# Minibinder variants against a bacterial cyclic-nucleotide phosphodiesterase

The target was a 3',5'-cyclic-nucleotide phosphodiesterase from Gammaproteobacteria, possibly a single domain of it. Its binding site was an extended, mostly helical surface of hydrophobic side chains interspersed with polar and charged ones.

Target sequence: MSQVTADALTAQVVAEYLYEHPDFFQHHPHLVERLALPTQTGAVSLAHVQLARQRQRIDSLEEEITALMSLAANNDRTFHEFMDLQEQILKCSSLQAVLHAIEAKARELNLRAYVRLLQRHDEKYGLASEDWQRFATNHFNGKSAYLGRLRQADRQRLLGDRPAPEMGSYVVLPLQRQAPLGILAFASEDGGHFQPSMDTLFLRHLALVLAHLIETLPWQSHDEERRTHPAS

The binder was a 73-residue minibinder with two helices.

Starting sequence: MEELIRLIMAAFGRYRVAFKPHIHTFEALAQLRLAGGDEQEIRDLEELIREFAREMRDIRREIEELLARMLRA

Modelled complex:
């Protein structure tokens, strides 16, 4: 077996050793970096390995950044829209005005909004206690929101006869303080819009603000009463 | 309850303000790495990203605590 000594080191001896040890540079990659002088196709080949590692790292980071920017854009848009809504509904003097504002904001976003309340008995806003309890037991189960698709039976019980996208996606939030008050829901025609992994922090805050307003605002304001009963 | 709502709205505002620089720093880091930039600048941007992430996580924890107080109120 050849032995390399400090006294006799030559290109021929080095080449012979490397020929017998084809994995040498795999175990000593720092030698390639220190020499950093591509002189032939072989040296370019080793430089290509290093460049490929850097390119793979860059590609992985670009994927991470794209995912974060998509998440950030979605979070910023959701924050923007529902912050605007929250500021608007805090200025309302009646619950009717609040519900109309929620419905109007949803339409601007190409969504459908549903507010269903245990204290109401009309077709649009009323919700039977048994329908609420069934949905809560089956789908909330200690969670602060439901996200996903809704089966036909759940849509009928929870949302009533109003149009609801069959192939769409839903977010359903409980409206509750010390006791249940109802639900707040949004629907998208896009079945992938409301996914179970979605951050609901902003929507949970909206639901709590709405729950507070349900307990504190009259259904109609004094000004709304005057419009329905002209003073003439 | 109105004070809690005000505190939460302010905290959401701070969260939104922190959000843009965090994303811009990620974008700057990606561009610097693609250009083969200085390793020290890369480490500085990585630390800045971690600082923004800590700030946003702290604001989120504050909001969650305020939401819990609203529910109890």
């Amino acid at each position: 077996m050849s032995q390399v000594t400090a006294d006799a080191l030559t290109a021929q001896v080095v080449a012979e050793y490397l020929y017998e040890h084809p994995d040498f540079f795999q175990h000593h990659p720092h030698l390639v970096e220190r020499l950093a002088l591509p002189t032939q196709t072989g040296a370019v080949s080793l430089a290509h390995v290093q460049l490929a590692r850097q390119r793979q790292r860059i590609d992985s980071l670009e994927e991470e950044i794209t995912a974060l920017m998509s998440l950030a854009a979605n979070n910023d848009r959701t924050f923007h829209e529902f912050m605007d809504l929250q500021e608007q509904i805090l200025k309302c003097s009646s619950l009717q005005a609040v519900l109309h504002a929620i419905e109007a904001k949803a339409r601007e976003l190409n969504l459908r909004a549903y507010v269903r309340l245990l204290q109401r008995h009309d077709e649009k806003y009323g919700l039977a206690s048994e329908d609420w309890q069934r949905f809560a037991t089956n789908h909330f189960n200690g969670k602060s929101a439901y996200l996903g698709r809704l089966r036909q039976a759940d849509r009928q019980r929870l949302l009533g006869d109003r149009p609801a996208p069959e192939m769409g996606s839903y977010v359903v939030l409980p409206l509750q303080r010390q006791a249940p008050l109802g639900i707040l829901a949004f629907a998208s025609e896009d079945g992938g819009h409301f996914q179970p992994s979605m951050d609901t922090l902003f929507l949970r805050h909206l639901a709590l603000v709405l729950a507070h307003l349900i307990e504190t605002l009259p259904w109609q304001s004094h000004d709304e009463e005057r419009r329905t009963h002209p003073a003439s | 309850m109105e004070e809690l709502i005000r505190l939460i709205m302010a905290a959401f505002g701070r969260y939104r303000v922190a959000f843009k620089p965090h994303i811009h720093t990620f974008e700057a880091l990606a561009q610097l790495r693609l250009a083969g930039g200085d390793e020290q600048e890369i480490r500085d941007l990585e630390e800045l990203i971690r600082e923004f992430a800590r700030e946003m996580r702290d604001i989120r924890r504050e909001i969650e605590e305020l939401l819990a107080r609203m529910l109890r109120a």

All structures and binding changes described here were computed, not measured. Each variant carried mutations to the template, meaning the best binder design at that point.

## 1. Leu34→Pro

Leu34, in the binder's first helix, rested against target Ile58. The Leu34→Pro mutant was predicted to bind about as well as the template and was not kept. Proline made no consistent contact and the binder shifted, with its Ala30 leaving target Ile65 and its Phe26 reaching target Met69. The gain may have offset the losses.

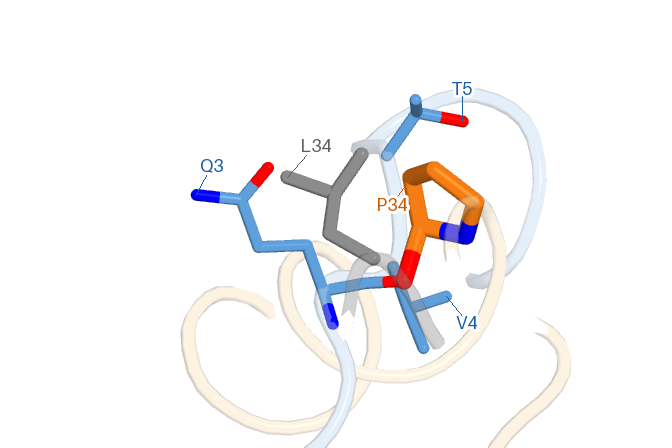
Leu34→Pro, with the old binder overlaid on the new pose, the old side chain in gray, the new one in orange, and target Gln3, Val4 and Thr5 in blue. Only one of the repeated predictions is pictured each time, with dashes for its possible hydrogen bonds; the description keeps to bonds found in a majority of the models.

## 2. Phe26→Arg

Phe26, also in the first helix, lay against target Leu68. In summary, Phe26→Arg was a predicted improvement, and it became the template. Arginine still covered Leu68, while binder Lys20, Ile23 and Gln31 gained contacts with target Asp76, Leu68 and Ile65, respectively. Binder Phe19 left target Ala72. Arginine may have suited this spot because its hydrocarbon stem can pack while its charged tip stays in water.

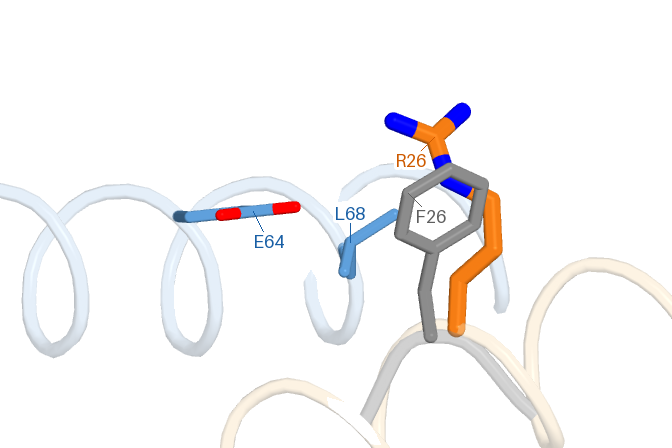
Phe26→Arg beside target Glu64 and Leu68, with the old binder overlaid on the new pose.

## 3. Ala30→Lys

One turn along, binder Ala30 sat against target Ile65. With Ala30→Lys, predicted affinity fell sharply, and the template was retained. Lysine found no stable partner and the binder moved, separating its Phe19, Lys20 and Ile23 from target Asn75, Asp76 and Leu68. A long, charged side chain was probably hard to accommodate against this hydrophobic patch.

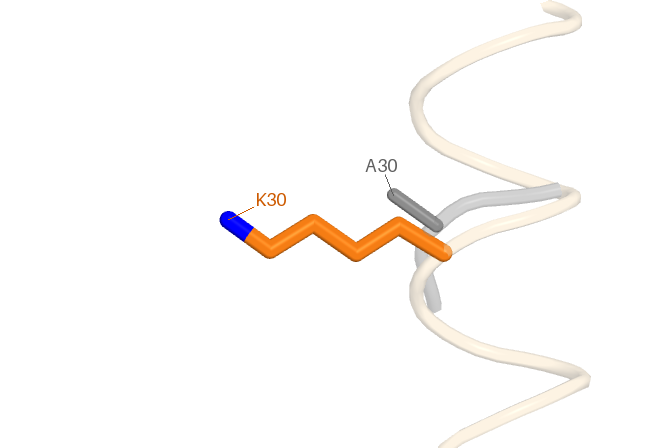
Ala30→Lys, with the old binder overlaid on the new pose and no target residue near enough to draw.

## 4. Met1→Ser

Met1, at the binder's N-terminus, leaned on target His212. The Met1→Ser mutant was expected to bind far less avidly than the template and was dropped. Serine only grazed His212. It was probably too short to cover the ring as methionine had, although that alone hardly explained so large an effect.

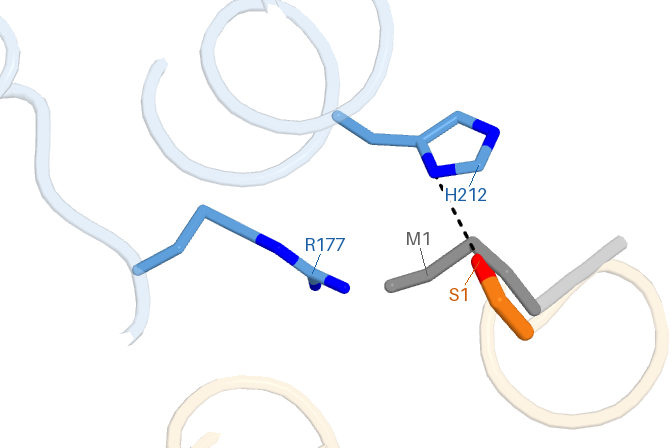
Met1→Ser with target Arg177 and His212.

## 5. Arg16→His

Arg16, midway along the binder's first helix, formed a salt bridge with target Asp76 and touched target Phe79. Arg16→His amounted to a computed improvement and was carried forward. Histidine hydrogen-bonded to target Asn75 and Asp76 and packed against Asp76 and Phe79. Meanwhile, binder Phe12 lost its contact with Phe79, and binder Lys20 loosened from Asp76. A compact ring offering both hydrogen bonds and packing may have fitted this mixed surface better than a flexible cation.

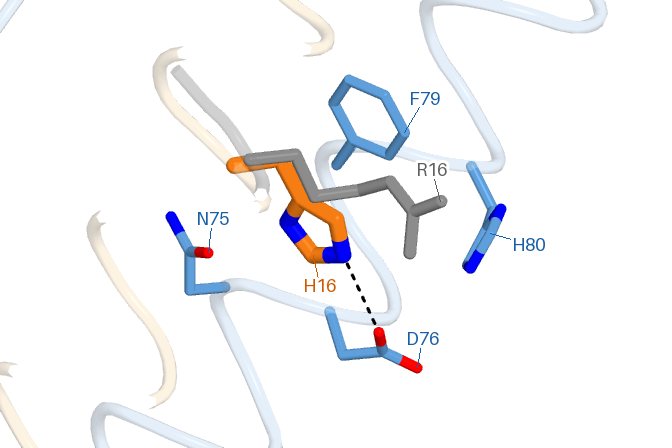
Arg16→His with target Asn75, Asp76, Phe79 and His80.

## 6. Lys20→Gln

In this template, Lys20 only brushed target Asp76. With Lys20→Gln, modelled affinity roughly matched that of the template, which stayed in place. Glutamine made glancing contact with target Ala72, Asn75 and Asp76, apparently exchanging one marginal interaction for others.

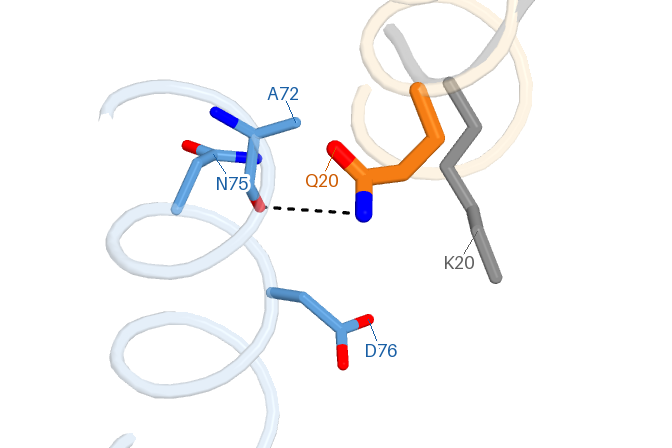
Lys20→Gln with target Ala72, Asn75 and Asp76.

## 7. Lys20→Leu

The same lysine, just within reach of target Asp76, was next replaced by leucine. The Lys20→Leu mutant was predicted to bind much as the template did and was set aside. Leucine packed against target Ala72 and Asp76, but any benefit may have been cancelled by placing a nonpolar group beside a carboxylate.

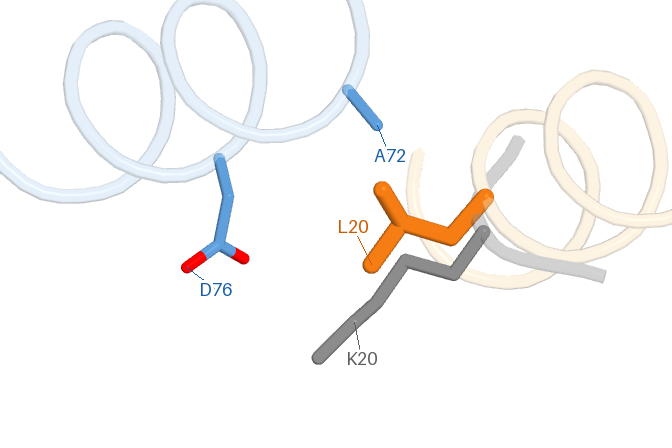
Lys20→Leu with target Ala72 and Asp76.

## 8. Phe19→Asp and Glu27→Ile

In the binder's first helix, Phe19 contacted target Leu71 and Asn75, while Glu27 skimmed target Ile65, Leu68 and Met69. Together, the mutations were a predicted improvement, and both entered the template. Asp19 hydrogen-bonded to target Asn75, and Ile27 settled against target Leu68 and Met69. Binder His16 gave up its own bond to Asn75, and binder Gln31 left Ile65. Each new side chain plausibly suited its neighbours, polar with polar and hydrophobic with hydrophobic, but neither was tested alone.

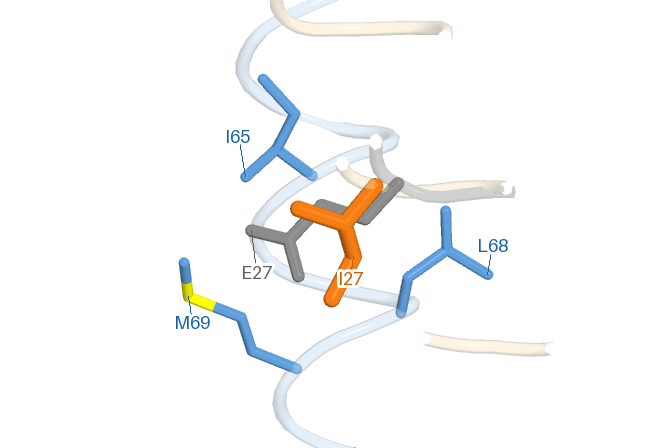
Glu27→Ile with target Ile65, Leu68 and Met69.

## 9. Ile8→Arg

Ile8, early in the binder's first helix, packed against target His205. With Ile8→Arg, predicted affinity decreased, so isoleucine stayed. Arginine kept the packing and added a hydrogen bond to His205. Binder Met70 lost that histidine, while binder Gln31 and Leu34 reached target Ile65. These contacts did not readily explain the decline, though repulsion from nearby target Arg204 was one possibility.

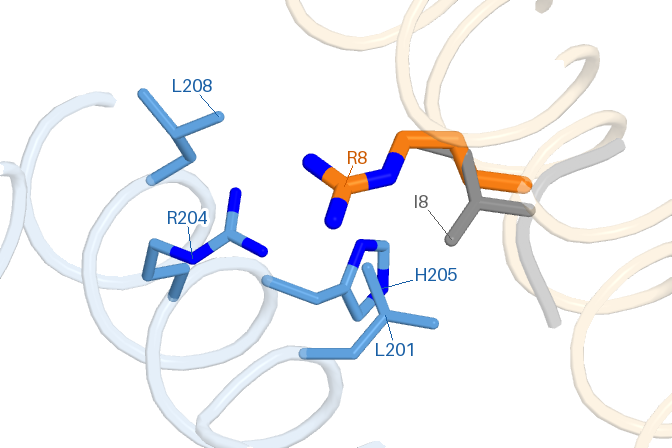
Ile8→Arg with target Leu201, Arg204, His205 and Leu208.

## 10. Leu71→Ile

Leu71, near the end of the binder's second helix, touched target Leu208. The Leu71→Ile mutant was expected to bind about as avidly as the template and was not adopted. Isoleucine made the same contact, suggesting that the branching of the side chain mattered little here.

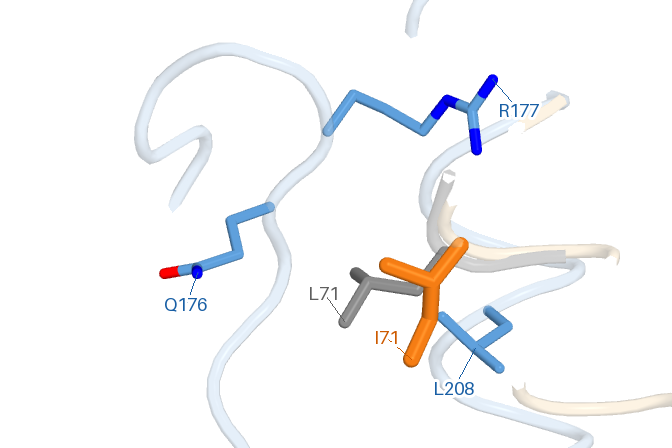
Leu71→Ile with target Gln176, Arg177 and Leu208.

## 11. Ile8→Leu

Binder Ile8, still against target His205, was exchanged for its isomer. Ile8→Leu was computed to be a neutral change, leaving the template as it was. Leucine preserved the contact, as its similar size and hydrophobicity would suggest. Elsewhere, binder Gln31 gained target Ile65 and binder Met70 lost His205.

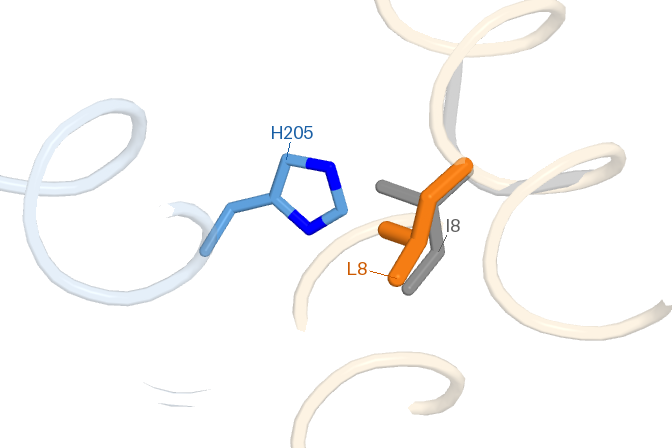
Ile8→Leu with target His205.

## 12. Ala30→Leu and Ala73→Ser

Binder Ala30 touched target Ile65, and the C-terminal Ala73 made a backbone hydrogen bond to target Arg177. With both mutated, predicted affinity stayed level with the template, and neither mutation was kept. Leu30 contacted target Glu64 as well as Ile65, and Ser73 retained the backbone bond. The tolerance of leucine suggested that lysine's charge, more than its bulk, had been the problem at position 30.

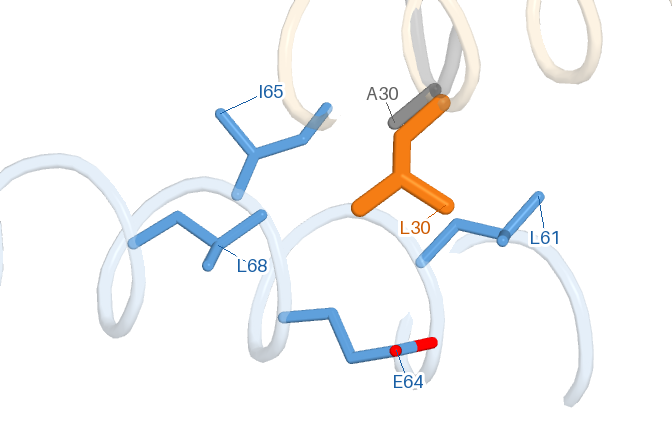
Ala30→Leu with target Leu61, Glu64, Ile65 and Leu68.

## 13. Met70→Gly

Met70, in the binder's second helix, lay across target His205, Leu208 and Val209 and bonded through its backbone to target Arg177. The Met70→Gly mutant was predicted to bind like the template and was not taken forward. Only the backbone bond survived. Binder Met1, Ile5 and Leu67 picked up target Leu208, His212 and Arg204, respectively, while binder Ile5 and Leu71 lost target Leu90 and Leu208. This repacking may have compensated for the missing side chain.

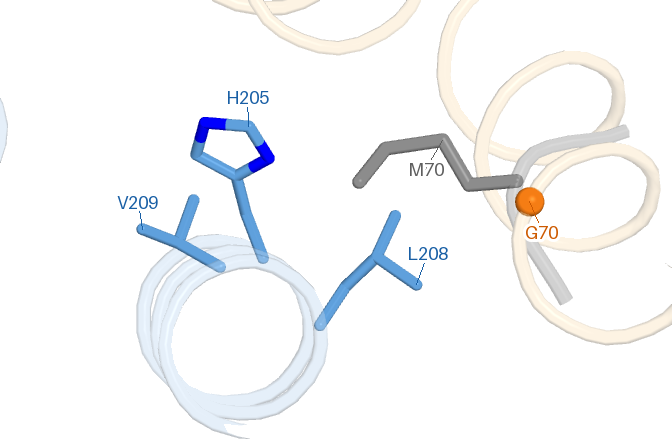
Met70→Gly with target His205, Leu208 and Val209.

## 14. Lys20→Gln

This mutation recurred on the template that now carried Asp19 and Ile27, where Lys20 formed a salt bridge with target Asp76. Here Lys20→Gln was a predicted improvement and was adopted. Glutamine hydrogen-bonded to the backbone of target Ala72. That bond had been absent in variant 6, so the intervening mutations may have helped position the amide.

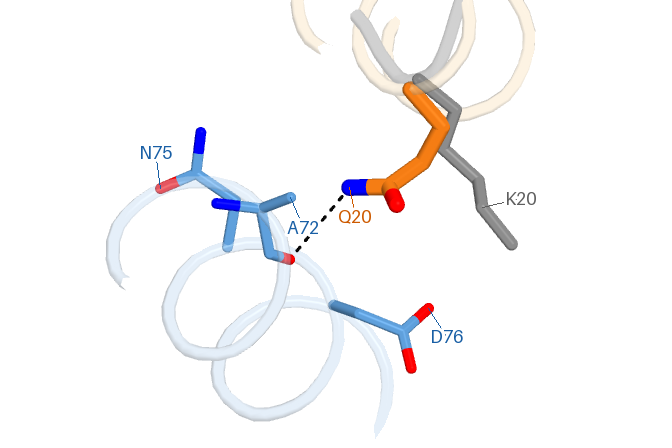
Lys20→Gln beside target Ala72, Asn75 and Asp76.

## 15. Ile23→Met

Ile23, in the binder's first helix, nestled among target Leu68, Leu71 and Ala72. With Ile23→Met, modelled affinity dropped below the template's, and the variant was discarded. Methionine touched the same residues, but binder Gln20 lost its bond to Ala72. The longer, more flexible side chain may have disturbed the local fit.

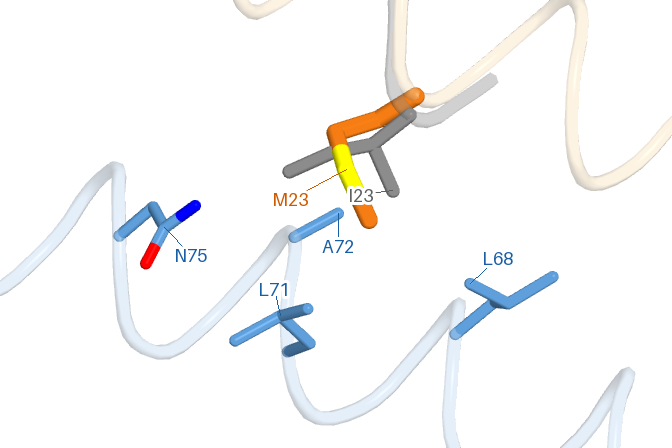
Ile23→Met with target Leu68, Leu71, Ala72 and Asn75.

## 16. Ile8→Leu

Ile8 still rested on target His205 in the template containing Gln20. The Ile8→Leu mutant was again expected to bind about as well as the template and was not kept. As before, leucine held the His205 contact while binder Met70 lost it, so either aliphatic residue appeared to serve.

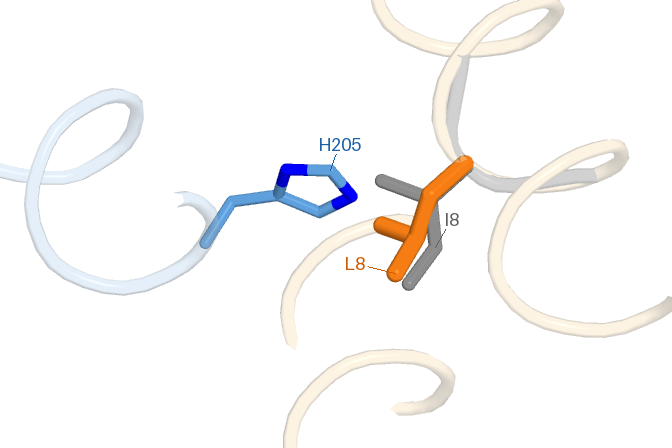
Ile8→Leu beside target His205.

## 17. Ile8→Thr and Leu34→Trp

Binder Ile8 contacted target His205, and binder Leu34 contacted target Ile58 and Leu61. Overall, the pair was a neutral change in the prediction, and the template stood. Both new residues kept those partners. Binder Glu2 gained a hydrogen bond to target His212 and binder Leu67 reached target Arg204, while binder Arg33 left Leu61. Both positions seemed permissive, although opposing effects could have cancelled.

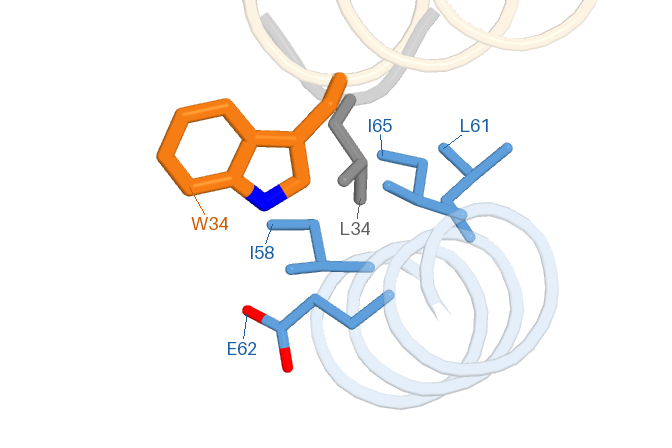
Leu34→Trp with target Ile58, Leu61, Glu62 and Ile65.

## The resulting design

The best design was variant 14, which carried Arg16→His, Phe19→Asp, Lys20→Gln, Phe26→Arg and Glu27→Ile. It was predicted to bind far better than the starting design, and its interface was modelled with confidence.

Final sequence: MEELIRLIMAAFGRYHVADQPHIHTRIALAQLRLAGGDEQEIRDLEELIREFAREMRDIRREIEELLARMLRA

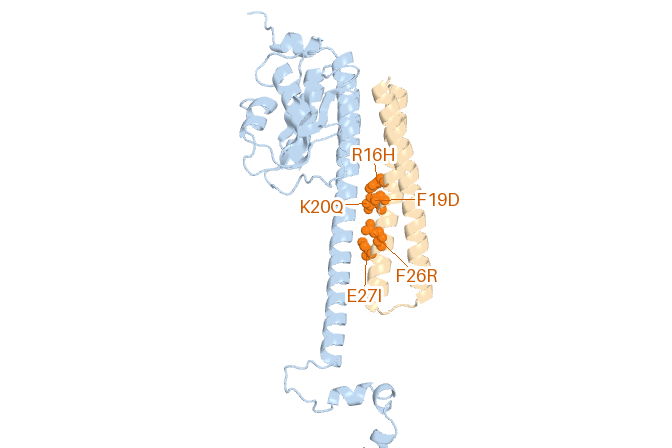
The final complex, with the target in pale blue, the binder in pale orange and the side chains that differ from the start as orange spheres.

## What this target wants from a binder

The predictions favored a first helix that matched the target's changing chemistry. Binder Ile23, Ile27 and Ala30, with the likely help of Arg26's stem, covered the hydrophobic stretch from target Ile65 to Ala72. Next to it, binder His16, Asp19 and Gln20 supplied hydrogen bonds to target Asp76, Asn75 and the Ala72 backbone. At positions 16 and 20, these were preferred even over salt bridges, though glutamine's advantage depended on its setting.

The predictions also favored methionine over a small polar residue at position 1, against target His212. Binder Ile5, Met9, Phe12, Ile63 and Leu67 provided further hydrophobic packing, and binder Arg60 and Glu64 paired with target Asp199 and Arg204, but none of these was varied. Binder positions 34, 70, 71 and 73 tolerated the replacements tried, and position 8 accepted the uncharged ones.

The changes to avoid in the binder, by these predictions, were arginine at 8, methionine at 23 and, above all, serine at 1 and lysine at 30.